A surface made largely of proline, glycine, alanine and leucine poses an awkward chemical problem: it offers few charges to pair with, and much of its hydrogen-bonding capacity lies in the backbone. Such was the site on this target, a GreA/GreB family elongation factor from Ramlibacter monticola.

Target sequence: MRAPHSGERKLTELDSVRLRKLTAAGAFPQLADILDDAQLLPSHAIPPDVVTMYARFVIRDLKLQRRQILVVCYPADADPSTGSISVLSPAGMGLIGRTVGALAQWTGPGGEETVAQIEGILFQPEATGDYVT

Starting minibinder, 89 residues: MNEDLDKLSLEEKRKLLKKRLKKFYNWVKNQIEEWKKKGASKEAMKLALETYFKDYIAYAKGFGKKVFEEFKDTIKDIYEEFEKIINEP

This is the structural model for those sequences.
Amino acid sequence: MRAPHSGERKLTELDSVRLRKLTAAGAFPQLADILDDAQLLPSHAIPPDVVTMYARFVIRDLKLQRRQILVVCYPADADPSTGSISVLSPAGMGLIGRTVGALAQWTGPGGEETVAQIEGILFQPEATGDYVT
Amino acid sequence: MNEDLDKLSLEEKRKLLKKRLKKFYNWVKNQIEEWKKKGASKEAMKLALETYFKDYIAYAKGFGKKVFEEFKDTIKDIYEEFEKIINEP
Repeated sequence: MRAPHSGERKLTELDSVRLRKLTAAGAFPQLADILDDAQLLPSHAIPPDVVTMYARFVIRDLKLQRRQILVVCYPADADPSTGSISVLSPAGMGLIGRTVGALAQWTGPGGEETVAQIEGILFQPEATGDYVT
Repeated sequence: MNEDLDKLSLEEKRKLLKKRLKKFYNWVKNQIEEWKKKGASKEAMKLALETYFKDYIAYAKGFGKKVFEEFKDTIKDIYEEFEKIINEP
């Protein structure tokens, strides 16, 4: 069996359906690519170490060795100043569906390249039985 | 932050944020042009624009109040410019 690519993602079937609606009419082609390549799982089967929608998780910036607590959310709920980042942002697309230990990479709003490691999940809706979030 | 802003003078911060704003403008412009080519809806493009500018404003505030206040109106004008572009055929 071939080892997973660094870009492989896991998504719940529910999140996949909701996210796909954002890509209608050719919108957000990067997100569409993520959805096309992701392993889709039922919500009850998603591993607890996956960054799912509305999971609260910790990243470490590898250049600065700084930690942040983030949540990836739908755009209406985004407030980047508090760590709630839209799935449509470069960071949200870089992080969604990745597992603890994985590296994520994106270009930040100042043009800087960010490489971060996902250190852990503090809260995942699916792990607590919340399959509707 | 990817940079140690605490070590920069006020003038150095101003020059850096100006440079980064130019990069941001060009990046957003390219995103909107690509989406128009792909036939994205105006609603989807406006949503992306709001997302990008929320991120940039949070980034710019990290330069300190005096520097951010200098660029606040320019950032707003750029947002409005892109809104107009999105609404064009």

All structures and outcomes here were computed, and no affinity was measured. Each design made substitutions in the incumbent, the best binder up to that point.

## Design 1: Thr51

The binder bearing Thr51 to Ser was predicted to engage the target less tightly than the incumbent. In helix 2, threonine had rested against target Leu88 and Ser89, whereas the serine variant could not be placed reliably. The lost methyl group may have mattered, at least in this background.

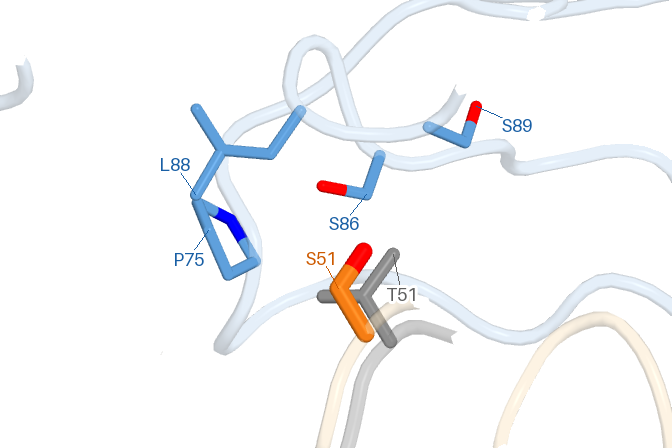
Thr51 to Ser near target Leu88 and Ser89, with the old side chain gray, the new one orange and target residues blue. The close-ups each come from a single predicted structure, whose polar contacts are dashed; the text goes by what most predictions agree on, which may be fewer bonds.

## Design 2: Asn2 and Lys54

Asn2 to Val with Lys54 to Met raised a flag for a possible loss of predicted affinity. Asn2, in a loop, had touched target Glu112 and hydrogen-bonded to Thr114. Lys54, in helix 2, had bonded to the target's Ala78 backbone and lain against Pro80. Neither new side chain can donate a hydrogen bond, but the pose was uncertain and the blame could not be divided.

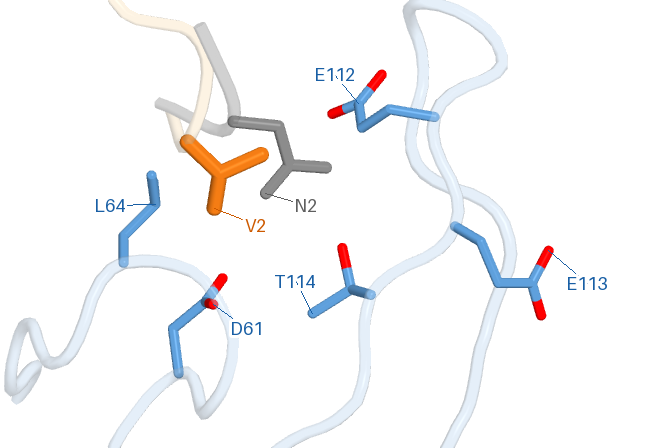
Asn2 to Val, laid onto the earlier pose, near target Glu112 and Thr114.

## Design 3: Tyr59

Tyr59 to Phe left predicted affinity about as it was, and was not kept. This helix 2 ring still met target Pro109 but lost Gly110, suggesting that the hydroxyl added little.

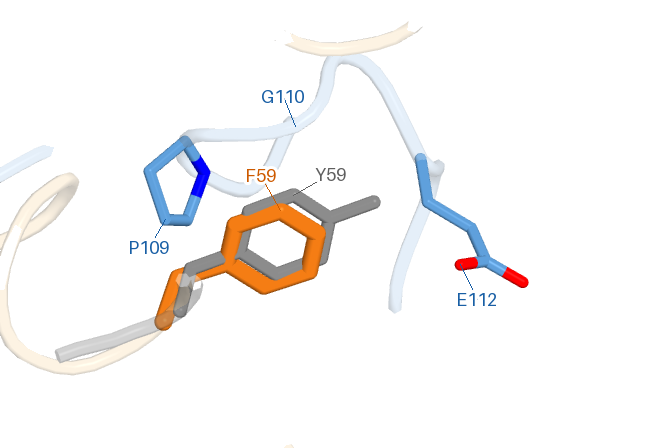
Tyr59 to Phe beside target Pro109 and Gly110.

## Design 4: Phe24 and Gly39

For Phe24 to Asp with Gly39 to Asn, computed affinity was lower than the incumbent's. Phe24 in helix 1 had only grazed target Pro109, as the loop residue Gly39 had target Ala25. Such faint contacts do not explain why no dependable pose emerged; the binder's own fold may have suffered.

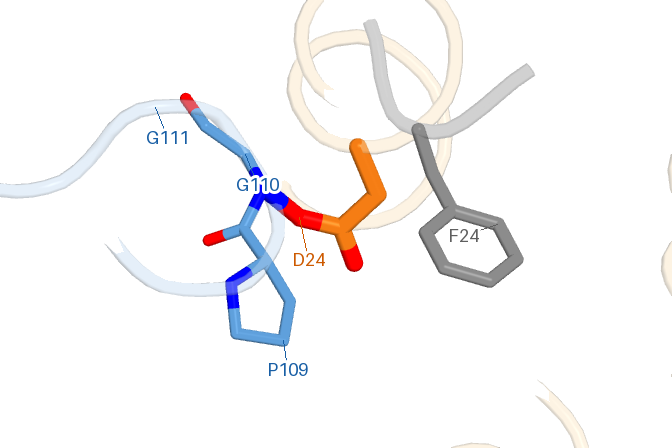
Phe24 to Asp near target Pro109, Gly110 and Gly111.

## Design 5: Lys54

With Lys54 to Tyr alone, the binder was expected to hold the target less tightly. Its placement became uncertain. A rigid ring probably could not imitate lysine, whose flexible chain ran past target Pro80 to reach the Ala78 backbone.

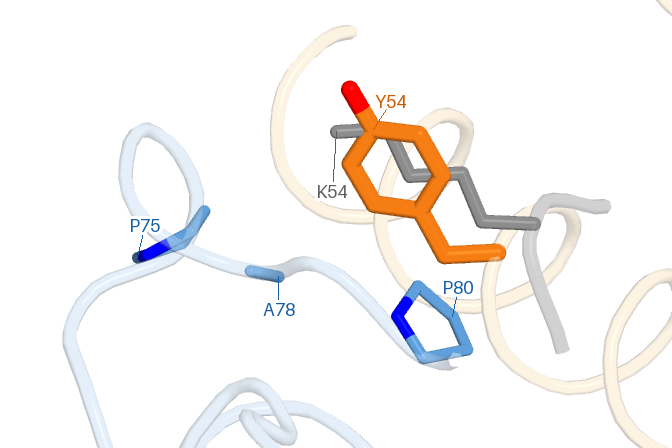
Lys54 to Tyr near target Ala78 and Pro80.

## Design 6: Ala40 and Lys54

Ala40 to Leu with Lys54 to Arg signalled a possible drop in modelled affinity. Ala40, in a loop, had brushed target Ala25 and Ala27, and the variant gave no trustworthy complex. Arginine kept the charge but may have fitted target Ala78 and Pro80 poorly, or leucine may have been too bulky.

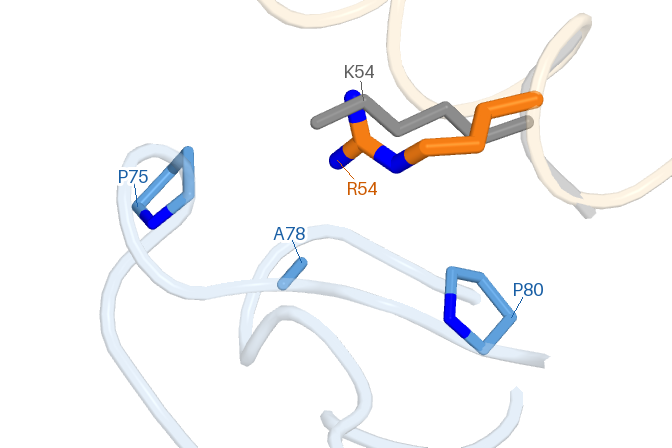
Lys54 to Arg, laid onto the earlier pose, near target Ala78 and Pro80.

## Design 7: Lys38

Lys38 to Asn improved predicted affinity, making this the incumbent. The helix 1 lysine had skimmed target Gly26, and asparagine made no lasting contact. Elsewhere, binder Ser41 gained a backbone-to-backbone hydrogen bond with target Ala25, and binder Ala44 settled against the same residue, while binder Trp27 left target Pro90. The benefit therefore seemed indirect.

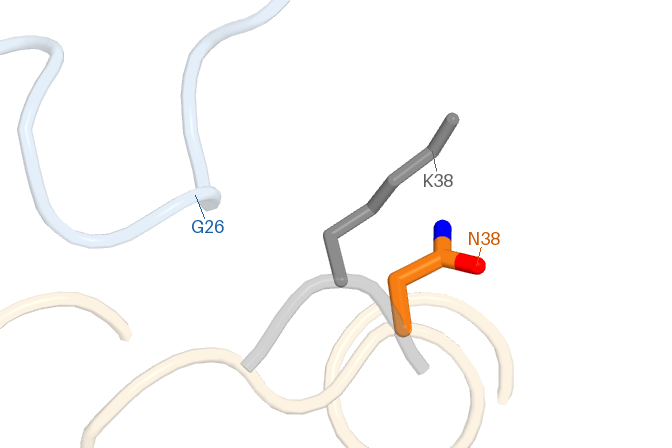
Lys38 to Asn near target Gly26.

## Design 8: Tyr56

With Tyr56 to Phe, computed affinity was higher than the incumbent's, and the substitution was carried forward. Both rings reached from helix 2 to target Pro109, while binder Asn2 lost its packing against target Glu112. The contacts do not explain the gain, though shedding a hydroxyl may have made the ring easier to bury.

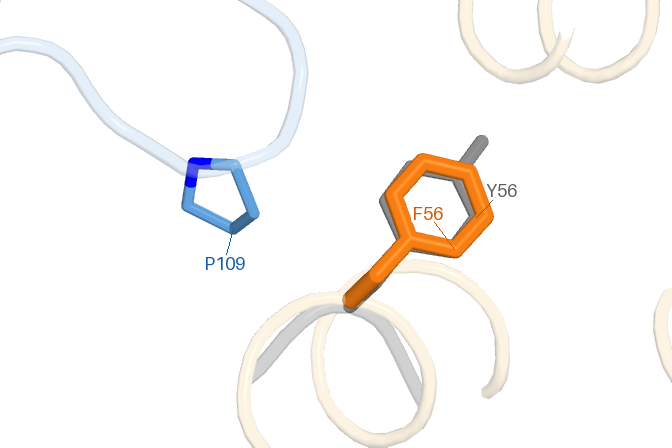
Tyr56 to Phe beside target Pro109.

## Design 9: Asp55

The binder carrying Asp55 to Glu was predicted to bind about as tightly as the incumbent, which stayed. The longer helix 2 side chain kept target Pro109 and also reached Pro80 and Ser89. Perhaps the cost of shielding a carboxylate from water offset the extra contact.

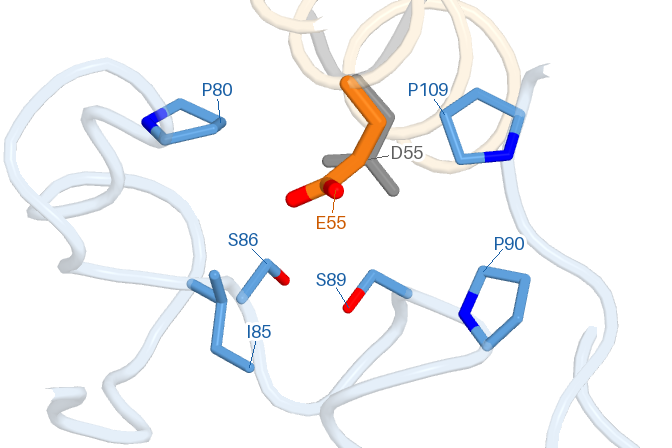
Asp55 to Glu among target Pro80, Ser89 and Pro109.

## Design 10: Asn2 and Ala48

Asn2 to Ser with Ala48 to Gly pointed to a large gain in predicted affinity, and both were kept. Asn2 had lightly touched target Asp61, Leu64 and Thr114; serine grazed only Leu64. In helix 2, Ala48 had pressed against target Phe28, which glycine scarcely reached, and binder Lys23 newly met target Gly111. Smaller side chains may have let the binder seat better, but neither substitution was tested alone.

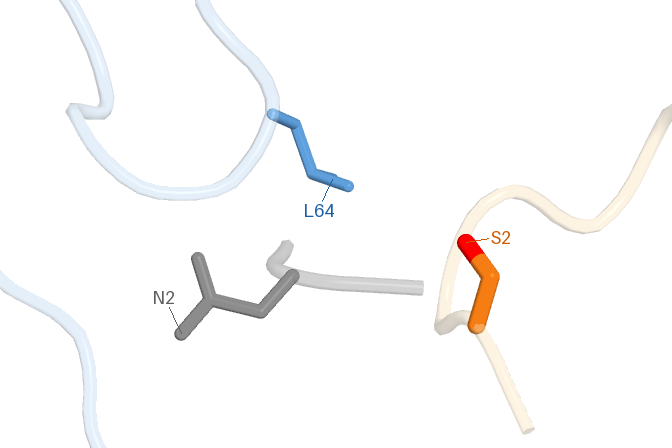
Asn2 to Ser near target Leu64, with the old binder laid onto the new pose.

## Design 11: Ala44

Ala44 to Gln left expected affinity essentially unchanged and was not adopted. This helix 2 alanine by now only brushed target Ala27 and Phe28. Glutamine leaned on target Ala27 and hydrogen-bonded to the Leu22 and Ala24 backbone, but binder Ala58 lost target Ser81. The new bonds may merely have replaced bonds to water.

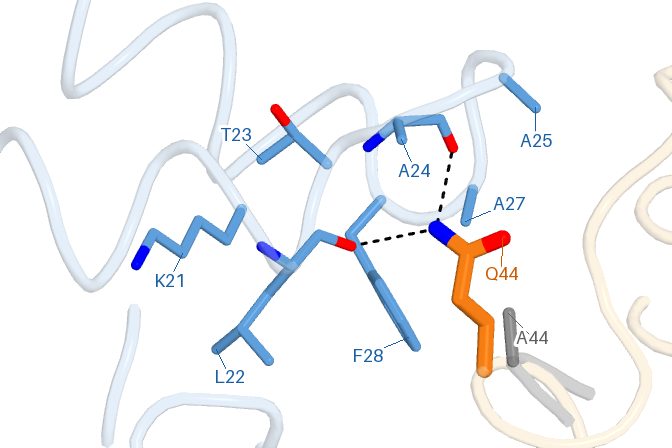
Ala44 to Gln near target Leu22, Ala24 and Ala27.

## Design 12: Trp27 and Asp55

For Trp27 to Phe with Asp55 to Glu, modelled affinity was similar, so the incumbent stood. Neither ring at position 27, in helix 1, touched the target consistently. Glutamate again added target Pro80 and Ser89 to its Pro109 contact, while binder Lys23 lost target Gly111.

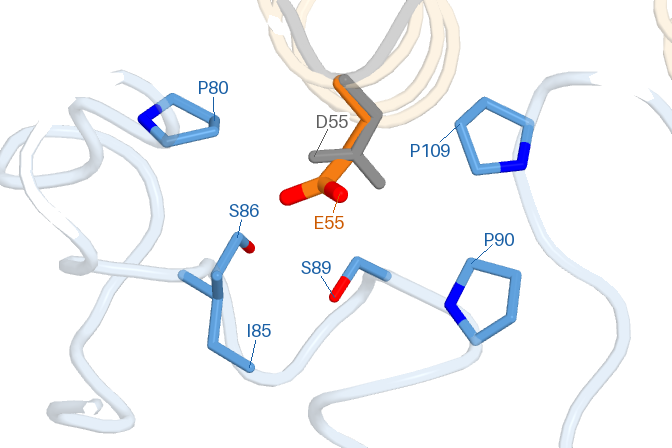
Asp55 to Glu with target Pro80, Ser89 and Pro109.

## Design 13: Trp35

The binder bearing Trp35 to Met was predicted to engage about as tightly as the incumbent, and was set aside. From helix 1, tryptophan had covered target Ala27 and hydrogen-bonded to its backbone. Methionine met target Phe28 instead, and binder Trp27 regained target Pro90, plausibly an even trade.

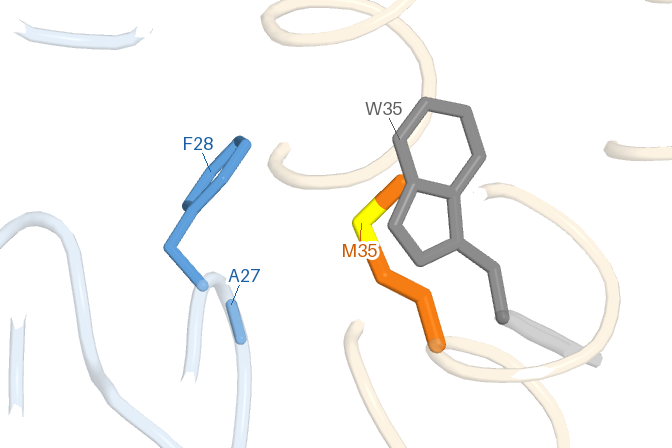
Trp35 to Met beside target Ala27 and Phe28.

## Design 14: Thr51 and Lys54

Thr51 to Pro with Lys54 to Arg flagged a large loss of predicted affinity. The old pair had held target Leu88, Ser89, Ala78 and Pro80; the variant found no convincing placement. Proline probably distorted helix 2, though arginine may have contributed too.

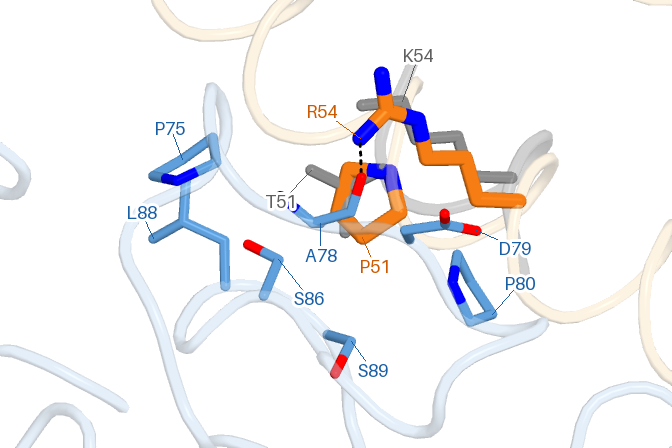
Thr51 to Pro and Lys54 to Arg near target Ala78, Pro80, Leu88 and Ser89.

## Design 15: Trp27

Trp27 to Phe on its own left computed affinity much as it was, and the incumbent remained. Neither side chain had a persistent target contact, which likely explains the indifference.

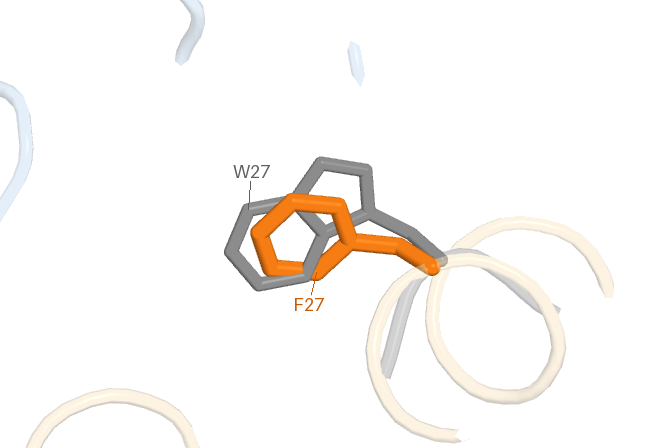
Trp27 to Phe, with no target residue close enough to draw.

## Design 16: Ala44 and Tyr52

With Ala44 to Leu and Tyr52 to His, predicted affinity was far lower than the incumbent's. Both helix 2 residues had made only glancing contacts, Ala44 with target Ala27 and Phe28, and Tyr52 with target Phe28, Leu88 and Pro90. No reliable pose resulted. Branched leucine may have fitted badly, or histidine may have been too polar for those neighbours.

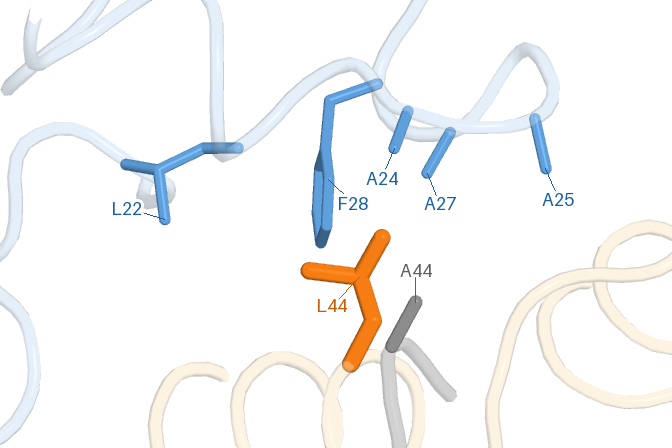
Ala44 to Leu near target Ala27 and Phe28.

## Design 17: Ala44 and Thr51

The binder with Ala44 to Gln and Thr51 to Ser was expected to bind about as tightly as the incumbent, and was not kept. Glutamine again met target Ala27 and bonded to the Leu22 and Ala24 backbone. Serine exchanged threonine's packing against target Leu88 and Ser89 for a hydrogen bond to Ser86. Binder Trp27 and Tyr52 gained target Pro90, while binder Trp35 released target Ala27. Serine was thus tolerated here, unlike in design 1, perhaps owing to glutamine or the substitutions kept since.

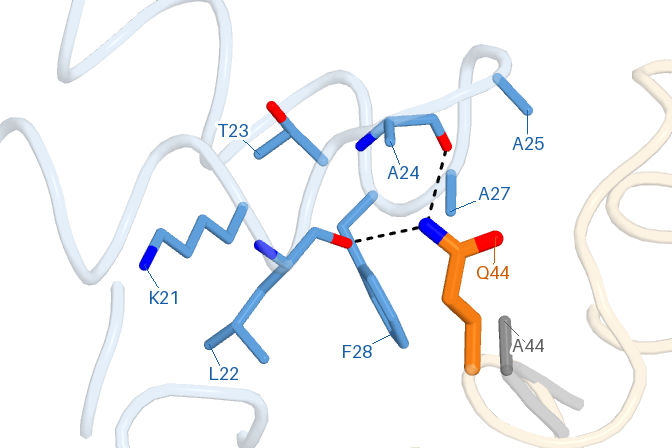
Ala44 to Gln with target Leu22, Ala24 and Ala27.

## What the target wants

The best design was design 10, which carried Asn2 to Ser, Lys38 to Asn, Ala48 to Gly and Tyr56 to Phe. Its interface was confidently modelled, and it was predicted to bind far better than the start.

Final sequence: MSEDLDKLSLEEKRKLLKKRLKKFYNWVKNQIEEWKKNGASKEAMKLGLETYFKDFIAYAKGFGKKVFEEFKDTIKDIYEEFEKIINEP

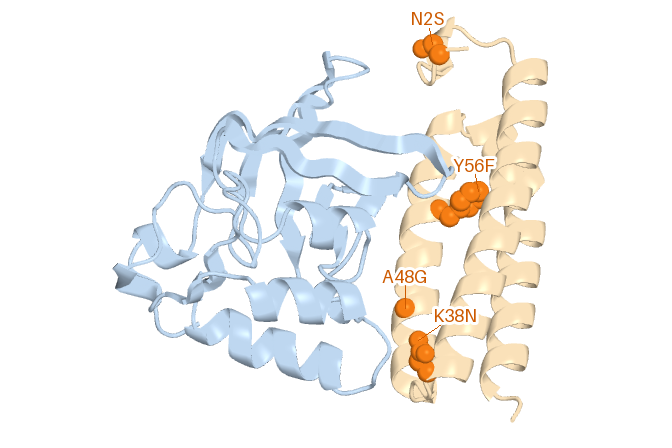
The final complex, with the target pale blue, the binder pale orange and side chains that differ from the start as orange spheres.

Helix 2 carried most of the modelled interface. Its Leu47 and Thr51 shared target Leu88, its Lys54 and Ala58 met target Pro80, and its Asp55, Phe56 and Tyr59 gathered around target Pro109. From helix 1, Arg20 and Lys23 lay against target Gly110 and Gly111, and binder Trp35 held target Ala27. Binder Asp4 formed a salt bridge with target Arg66, while binder Glu3 sat near the like charge of target Glu112, an untested liability.

On the binder, the predictions favored lysine at 54 to reach the target backbone, threonine at 51 with serine tolerated in one setting, and phenylalanine at 56, with either phenylalanine or tyrosine at 59. They also favored asparagine at 38 and the small pair Ser2 and Gly48. Extra contacts from Gln44 or Glu55 brought no clear benefit. They argued against replacing Lys54, and against the combinations that put proline at 51, aspartate at 24, or leucine at 44 with histidine at 52.